Q: The target is the catalytic region of a lytic transglycosylase from Micromonosporaceae, and the binder is an 80-residue minibinder.

Target sequence: MKAALADAAAKTYWPTSAPDIRIPPALIKATAWQESGWQSAIVACDGGIGLMQVMPATADWMNQRFGQSYDVWDYRDNAYLGANYLAWLTKYIGDMYFDDYRLDATLCSAELNSCLLNAVIAAYNYGHGAVASEGSPLTIPNPRYVGNVRALMTECVCLSY

Starting design: MEGKIRIWDSKNLAALVYDRDEKKFYYERFESDQAGNAAYFAGELGGEELDPKDPKDRKVIDSILDKVFEFVPEVRKFLE

Predicted starting complex, target first:
Amino acid sequence: MKAALADAAAKTYWPTSAPDIRIPPALIKATAWQESGWQSAIVACDGGIGLMQVMPATADWMNQRFGQSYDVWDYRDNAYLGANYLAWLTKYIGDMYFDDYRLDATLCSAELNSCLLNAVIAAYNYGHGAVASEGSPLTIPNPRYVGNVRALMTECVCLSY
Amino acid sequence: MEGKIRIWDSKNLAALVYDRDEKKFYYERFESDQAGNAAYFAGELGGEELDPKDPKDRKVIDSILDKVFEFVPEVRKFLE
């Protein structure tokens, strides 16, 4: 699992329009832990599949949007799909509310909507429309989820491997 | 996917596990999402075996399977 998450984070998903978008390895590892506890043979009753709890519609959308054929049931491809969605969210929210695509925790203040990192974390769980909508303020509807992932980025036992 | 598939019901904090080798269902409830994840990471997933021929157990199995089938009908191929 650890190598698959690291490989997925290292890939450049926006090679032309946003080549600087890179998913921090700590972010993908923490997200996968929060979503599945790094379980690959898990499916949620609400439709989340595998390691990164990728919804079937999200998998289809990422594959179509980026011209890919990742299998959401394969744990390596699941990691790529999850990282791909994080990268899509980074560009979508970054373009709308921020000067760049930095996912750096040092940019975050006490206000949850102060940084791109928190917004991308929130949207992974709640969907981009609930977090970021044209003409509306950036909104963090799921502060507990965001707090959990942020804590895991620095204190998860999964990071020590 | 290996020999077991875990179906997680976050609303009820319950896991239904199907062991594809044994062709058996197991059911366990947890106090939180974190407890369920910790049990899996420690290799402690199992819970109480459910008998699909017992009407009470069949209801529990079907209540979880019907939920997941609505969103992920493909999961049926792992329960064969």

How does this design sit on the target?

A: All structures and binding effects here are computed estimates, untested by experiment. The binder's first strand pairs with a target strand, R6 and W8 making backbone hydrogen bonds to target A41, V43 and C45. Its first helix meets target W33, G37 and Q39, its second lies against target V43 and C45 to G47, and its third rests on target W73.

Q: Take that as the template. Binder I7 touches target V43, binder V68 touches V43 and C45, and binder G36 has no stable contact. How well does the I7→V/G36→E/V68→D mutant bind?

A: Probably far less well, so the template stays. No reliable bound arrangement emerges. Burying aspartate's charge against a nonpolar patch is a plausible cause, but the three changes cannot be separated.

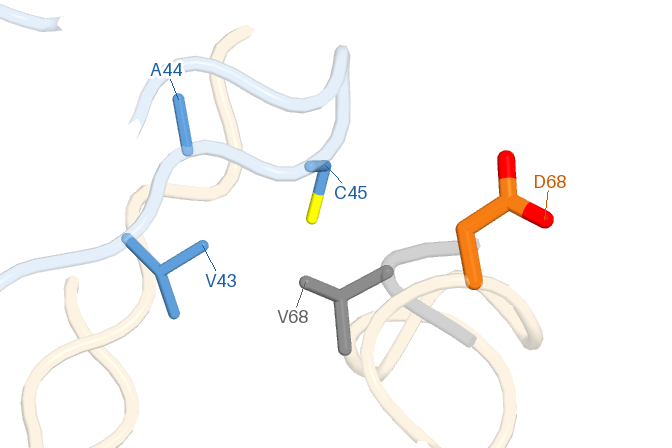
V68→D overlaid on the earlier pose near target V43, A44 and C45, with the old side chain gray, the new one orange and target residues blue. Each close-up shows one of several predicted models, with close polar atoms joined by dashes; a bond that most other predictions lack is treated as absent in the text.

Q: Y40, in the binder's first helix, rests against target Q39. How does binding shift, if at all, with Y40→E?

A: It is predicted to shift upward, and this mutant becomes the template. E40 makes no lasting contact, and binder F41 loses its packing against target W33, so the contacts do not explain the gain.

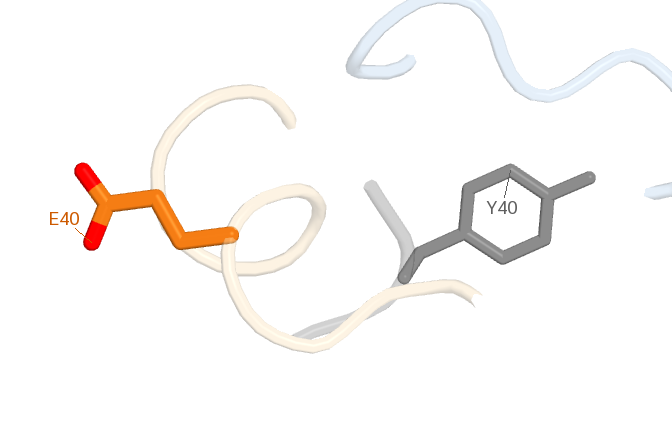
Y40→E, with the old binder overlaid on the new pose and no target residue near enough to draw.

Q: F78, in the binder's third helix, lies against target W73. Is the F78→R mutant predicted to bind more strongly?

A: No, it appears to bind far more weakly and is set aside. It has no dependable placement on the target. A flexible, charged arginine probably substitutes poorly for a ring packed against tryptophan.

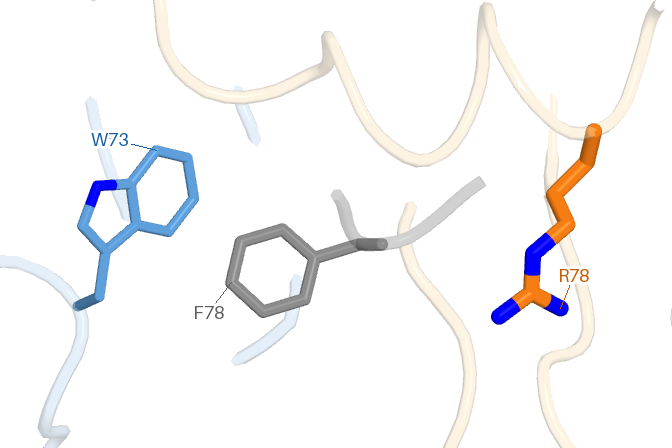
F78→R overlaid on the earlier pose beside target W73.

Q: Binder R6 hydrogen-bonds to target Q39 and touches I42, besides pairing with the strand. Is the binder improved by R6→I?

A: It appears not; predicted binding is about the same, and the template keeps arginine. I6 loses the Q39 bond but retains the backbone pairing and I42 contact, while binder I5 and V75 gain contact with target V43. The extra packing may offset the loss.

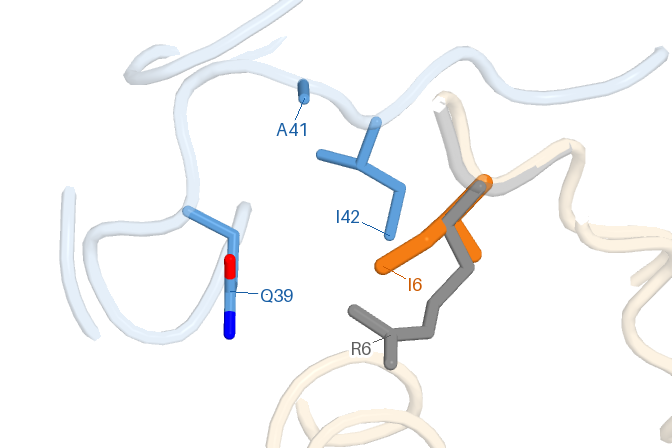
R6→I with target Q39, A41 and I42.

Q: In this template, first-helix G36 shares a backbone hydrogen bond with target W33. Does G36→T improve affinity?

A: No, modeled affinity is steady, and glycine stays. T36 has no consistent target contact, which suggests that this backbone bond contributes little here.

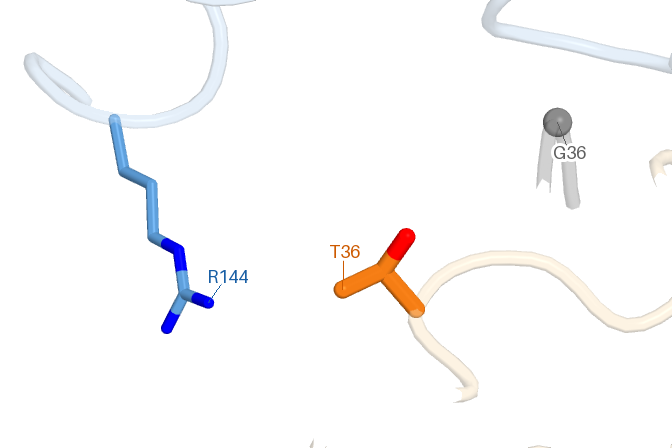
G36→T near target R144, with the old binder overlaid on the new pose.

Q: I5, on the binder's first strand, only grazes target A41 and V43. How well does the binder do after I5→V?

A: It probably binds much less well, so I5 remains. The mutant finds no convincing pose. Such faint contacts do not explain the drop; the lost methyl group may instead matter for packing within the binder.

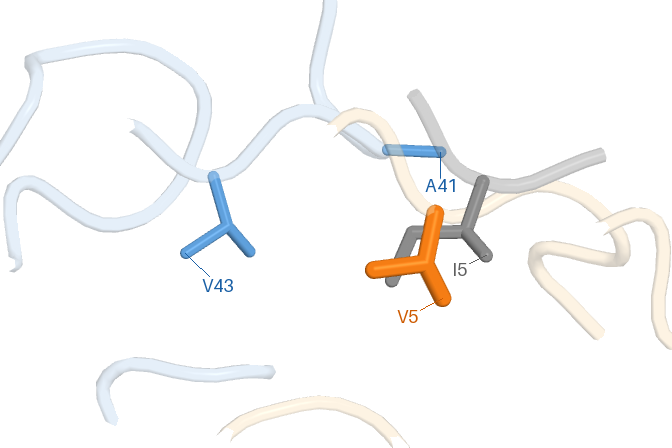
I5→V overlaid on the earlier pose near target A41 and V43.

Q: Back at binder F78, against target W73, which way does binding move with F78→N, if it moves?

A: Sharply downward in the prediction, and phenylalanine is kept. Again no trustworthy complex forms. With both a long charged residue and a small polar one faring badly, the position seems to need hydrophobic bulk.

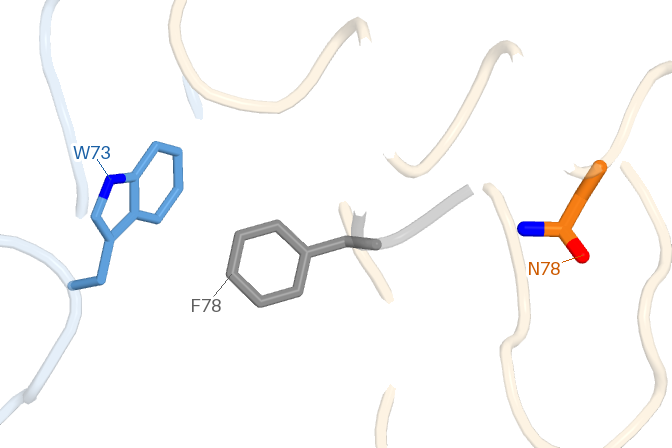
F78→N overlaid on the earlier pose beside target W73.

Q: V75, in the same binder helix, also touches target W73. Is V75→F expected to strengthen binding?

A: No, it appears comparable and is not carried forward. F75 reaches target V43 as well as W73, but binder V72 loses its V43 contact. The larger ring seems to redistribute packing without adding much.

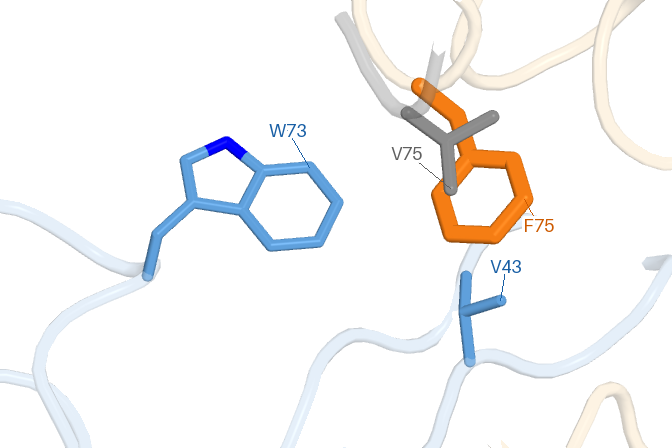
V75→F with target V43 and W73.

Q: The binder's Q34, in its first helix, just brushes the target's own Q34, R144 and N148. Does Q34→S make a better binder?

A: Apparently not; computed binding holds level, and the template stands. S34 and the backbone of binder A35 hydrogen-bond to target Q34, binder N37 bonds to target W33, and binder V75 touches target V43. The new polar bonds may only repay the cost of displacing water.

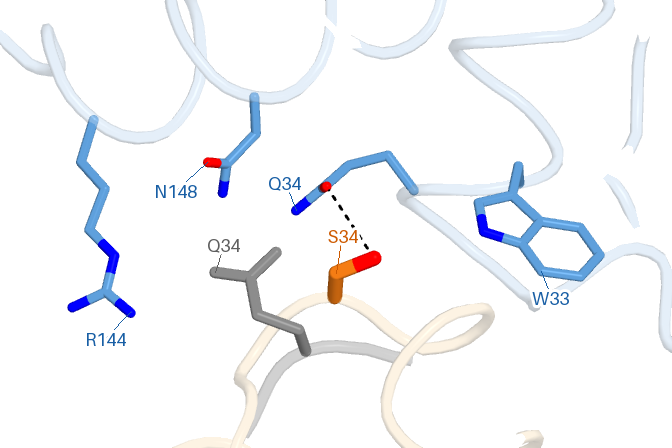
Binder Q34→S with target W33, Q34, R144 and N148.

Q: Next door, binder A35 sits against target S36. Does affinity rise with A35→H?

A: No, predicted affinity drops steeply, so alanine stays. The mutant cannot be placed with confidence. An imidazole ring is probably too large for a space that suits a methyl group.

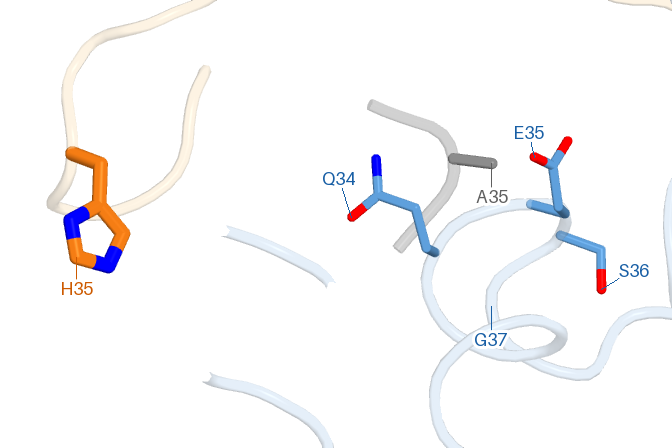
A35→H overlaid on the earlier pose near target Q34, E35, S36 and G37.

Q: F71, in the binder's second helix, covers target D46 and G47. After F71→K, how well does it bind?

A: Probably better than before, and K71 joins E40 in the template. Lysine touches the same two loop residues. Its positive charge likely suits the acidic D46 better than a phenyl ring does, although no salt bridge is evident.

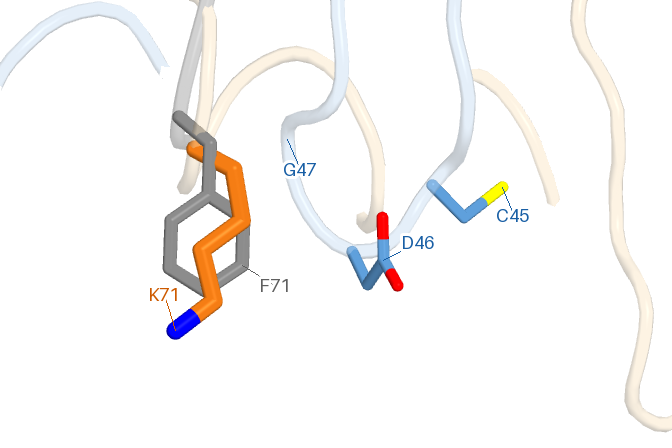
F71→K with target C45, D46 and G47.

Q: E74, in the binder's third helix, leans on target W73. Does binding shift with E74→D?

A: It is not expected to shift appreciably, and E74 is retained. The shorter aspartate hardly reaches W73, so that contact seems to be a minor one.

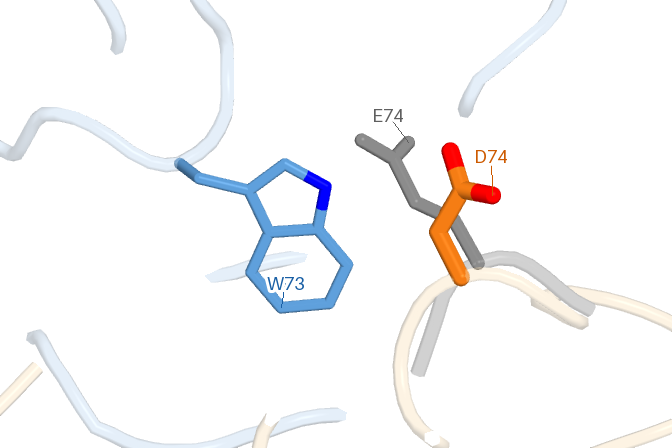
E74→D beside target W73.

Q: Binder I7 touches target V43. In the first helix, D33 has no regular partner, and G36 now only skims target W33, S36 and G37. Is I7→F/D33→K/G36→R predicted to bind more strongly?

A: Yes, it appears to, and all three changes enter the template. F7 still meets V43. K33 hydrogen-bonds to the backbone of target Q34 and E35 and lies against E35, while R36 grazes target S36 and I42. Binder N37 gains a bond to the target W33 backbone and contact with G37, and binder E40 reaches target Q39. Binder R6 loses its Q39 bond, W8 its contact with target A44, and V72 its contact with V43. Added positive charge near the acidic E35 may help, but no single change can take the credit.

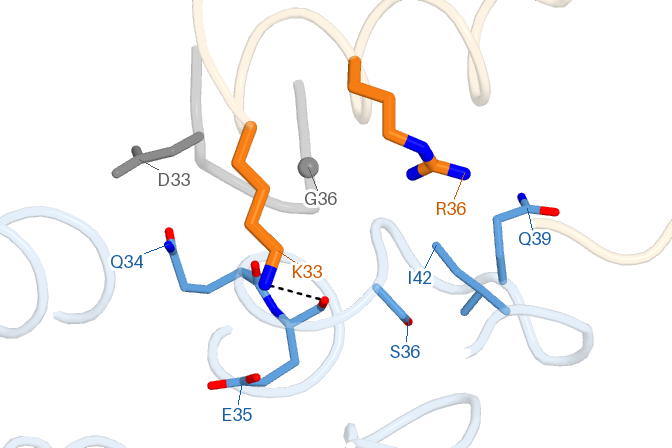
G36→R and D33→K near target Q34, E35, S36, Q39 and I42, with the old binder overlaid on the new pose.

Q: Binder R6 now has just its backbone bonds to target A41 and V43 and its I42 contact. Is this template improved by R6→I?

A: It appears not; predicted binding worsens greatly, and R6 stays. No reliable pose remains. The same change is neutral in the earlier template, so its cost seems to depend on the surrounding sequence, in a way the contacts do not reveal.

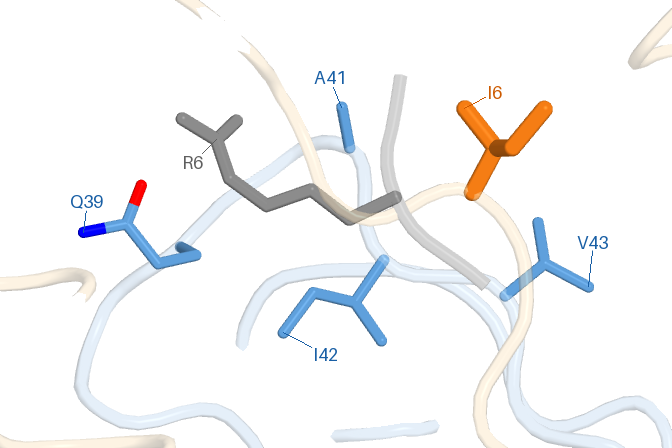
R6→I with target Q39, A41, I42 and V43.

Q: First-helix N37 hydrogen-bonds to the backbone of target W33 and rests on G37. Does N37→S improve affinity?

A: No, computed affinity falls a long way, and the template is unchanged. S37 scarcely reaches either residue, and binder K33 loses its hold on target Q34 and E35, though binder W8 regains target A44. Asparagine's longer reach probably anchors this part of the helix.

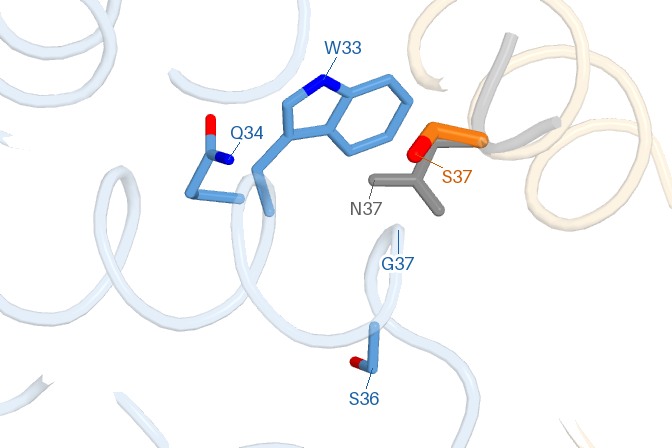
N37→S with target W33, Q34, S36 and G37.

Q: Binder E40 currently touches target Q39. How well does it bind after E40→Y, which restores the starting residue?

A: Probably far better, and this becomes the template. Y40 lies against Q39 and bonds to it through its own backbone. Binder R36 and N37 gain bonds to the backbone of target E35 and G37 respectively, and binder W8 regains target A44, while K33 gives up its E35 bond. Since glutamate is favored in the starting design, tyrosine's advantage likely depends on how the altered helix sits.

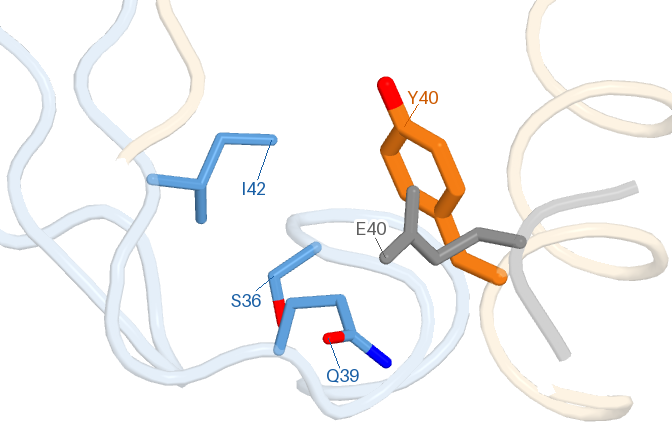
E40→Y with target S36, Q39 and I42.

Q: Binder Q34 makes only glancing contact with target Q34 and N148. How does binding respond to Q34→V?

A: It shows no real shift in the prediction, so glutamine stays. V34 has no persistent contact. With serine also neutral, this position seems peripheral.

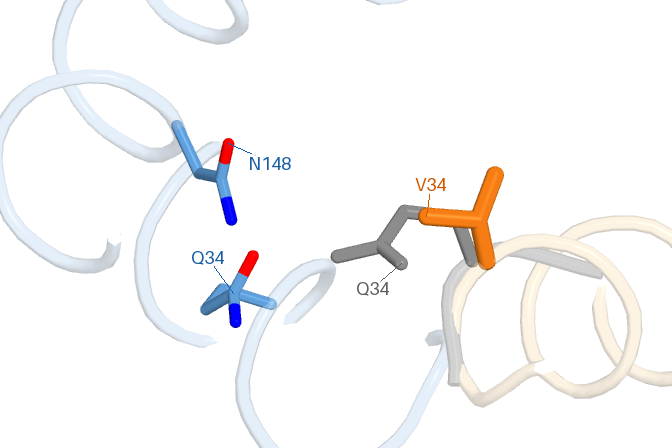
Binder Q34→V with target Q34 and N148.

Q: Binder R6 pairs with the target strand and touches I42, R36 bonds to the target E35 backbone, and second-helix I64 brushes target C45. Is R6→I/R36→F/I64→F predicted to bind more tightly?

A: No, it appears much weaker and is not kept. I6 preserves the strand contacts, F36 meets target I42, and F64 meets C45. Binder Y40 adds contact with I42 and a bond to the target A41 backbone. Binder K33 trades its bond to target Q34 for one to E35 but stops packing there, and W8 loses target A44. R6→I is a suspect, being costly alone in a similar template, but the other changes may contribute.

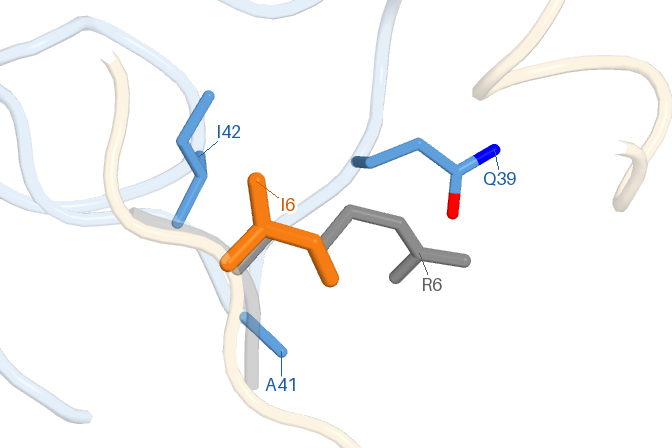
R6→I in the triple mutant, with target Q39, A41 and I42.

Q: Which design is best overall?

A: The one carrying I7→F/D33→K/G36→R/F71→K, with tyrosine back at position 40. It is predicted to bind far better than the start, with a confidently modeled interface.

Its sequence: MEGKIRFWDSKNLAALVYDRDEKKFYYERFESKQARNAAYFAGELGGEELDPKDPKDRKVIDSILDKVFEKVPEVRKFLE

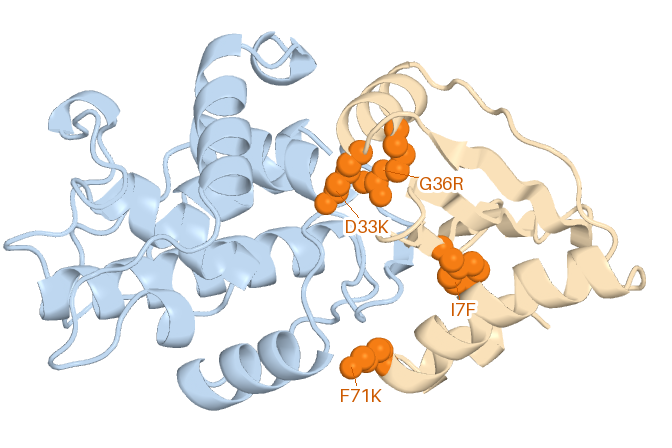
The whole final complex, with the target pale blue, the binder pale orange and side chains that differ from the start as orange spheres.

Q: What does this target want from a binder?

A: The predictions favor a strand whose positions 6 to 8 pair with target A41 to C45, with nonpolar F7, V68, V72 and V75 around target V43 and a hydrophobic ring at 78 against target W73. They favor lysine at 71 beside target D46. In the first helix they favor K33 and R36 near target E35, a pair supported only together with F7, along with a small residue at 35 and asparagine at 37 to reach the target backbone. In that setting, tyrosine at 40 is preferred against target Q39, and binder F41 covers target W33, W38, V157 and Y161.

They argue against polar residues at binder position 78, bulk at 35, shortening I5 or N37, and possibly charge at 68. Positions 34, 74 and 75 tolerate the changes tried without gaining from them. Positions 6 and 40 depend on the rest of the sequence, and alongside F7, K33, R36 and K71 the predictions favor keeping arginine and tyrosine there.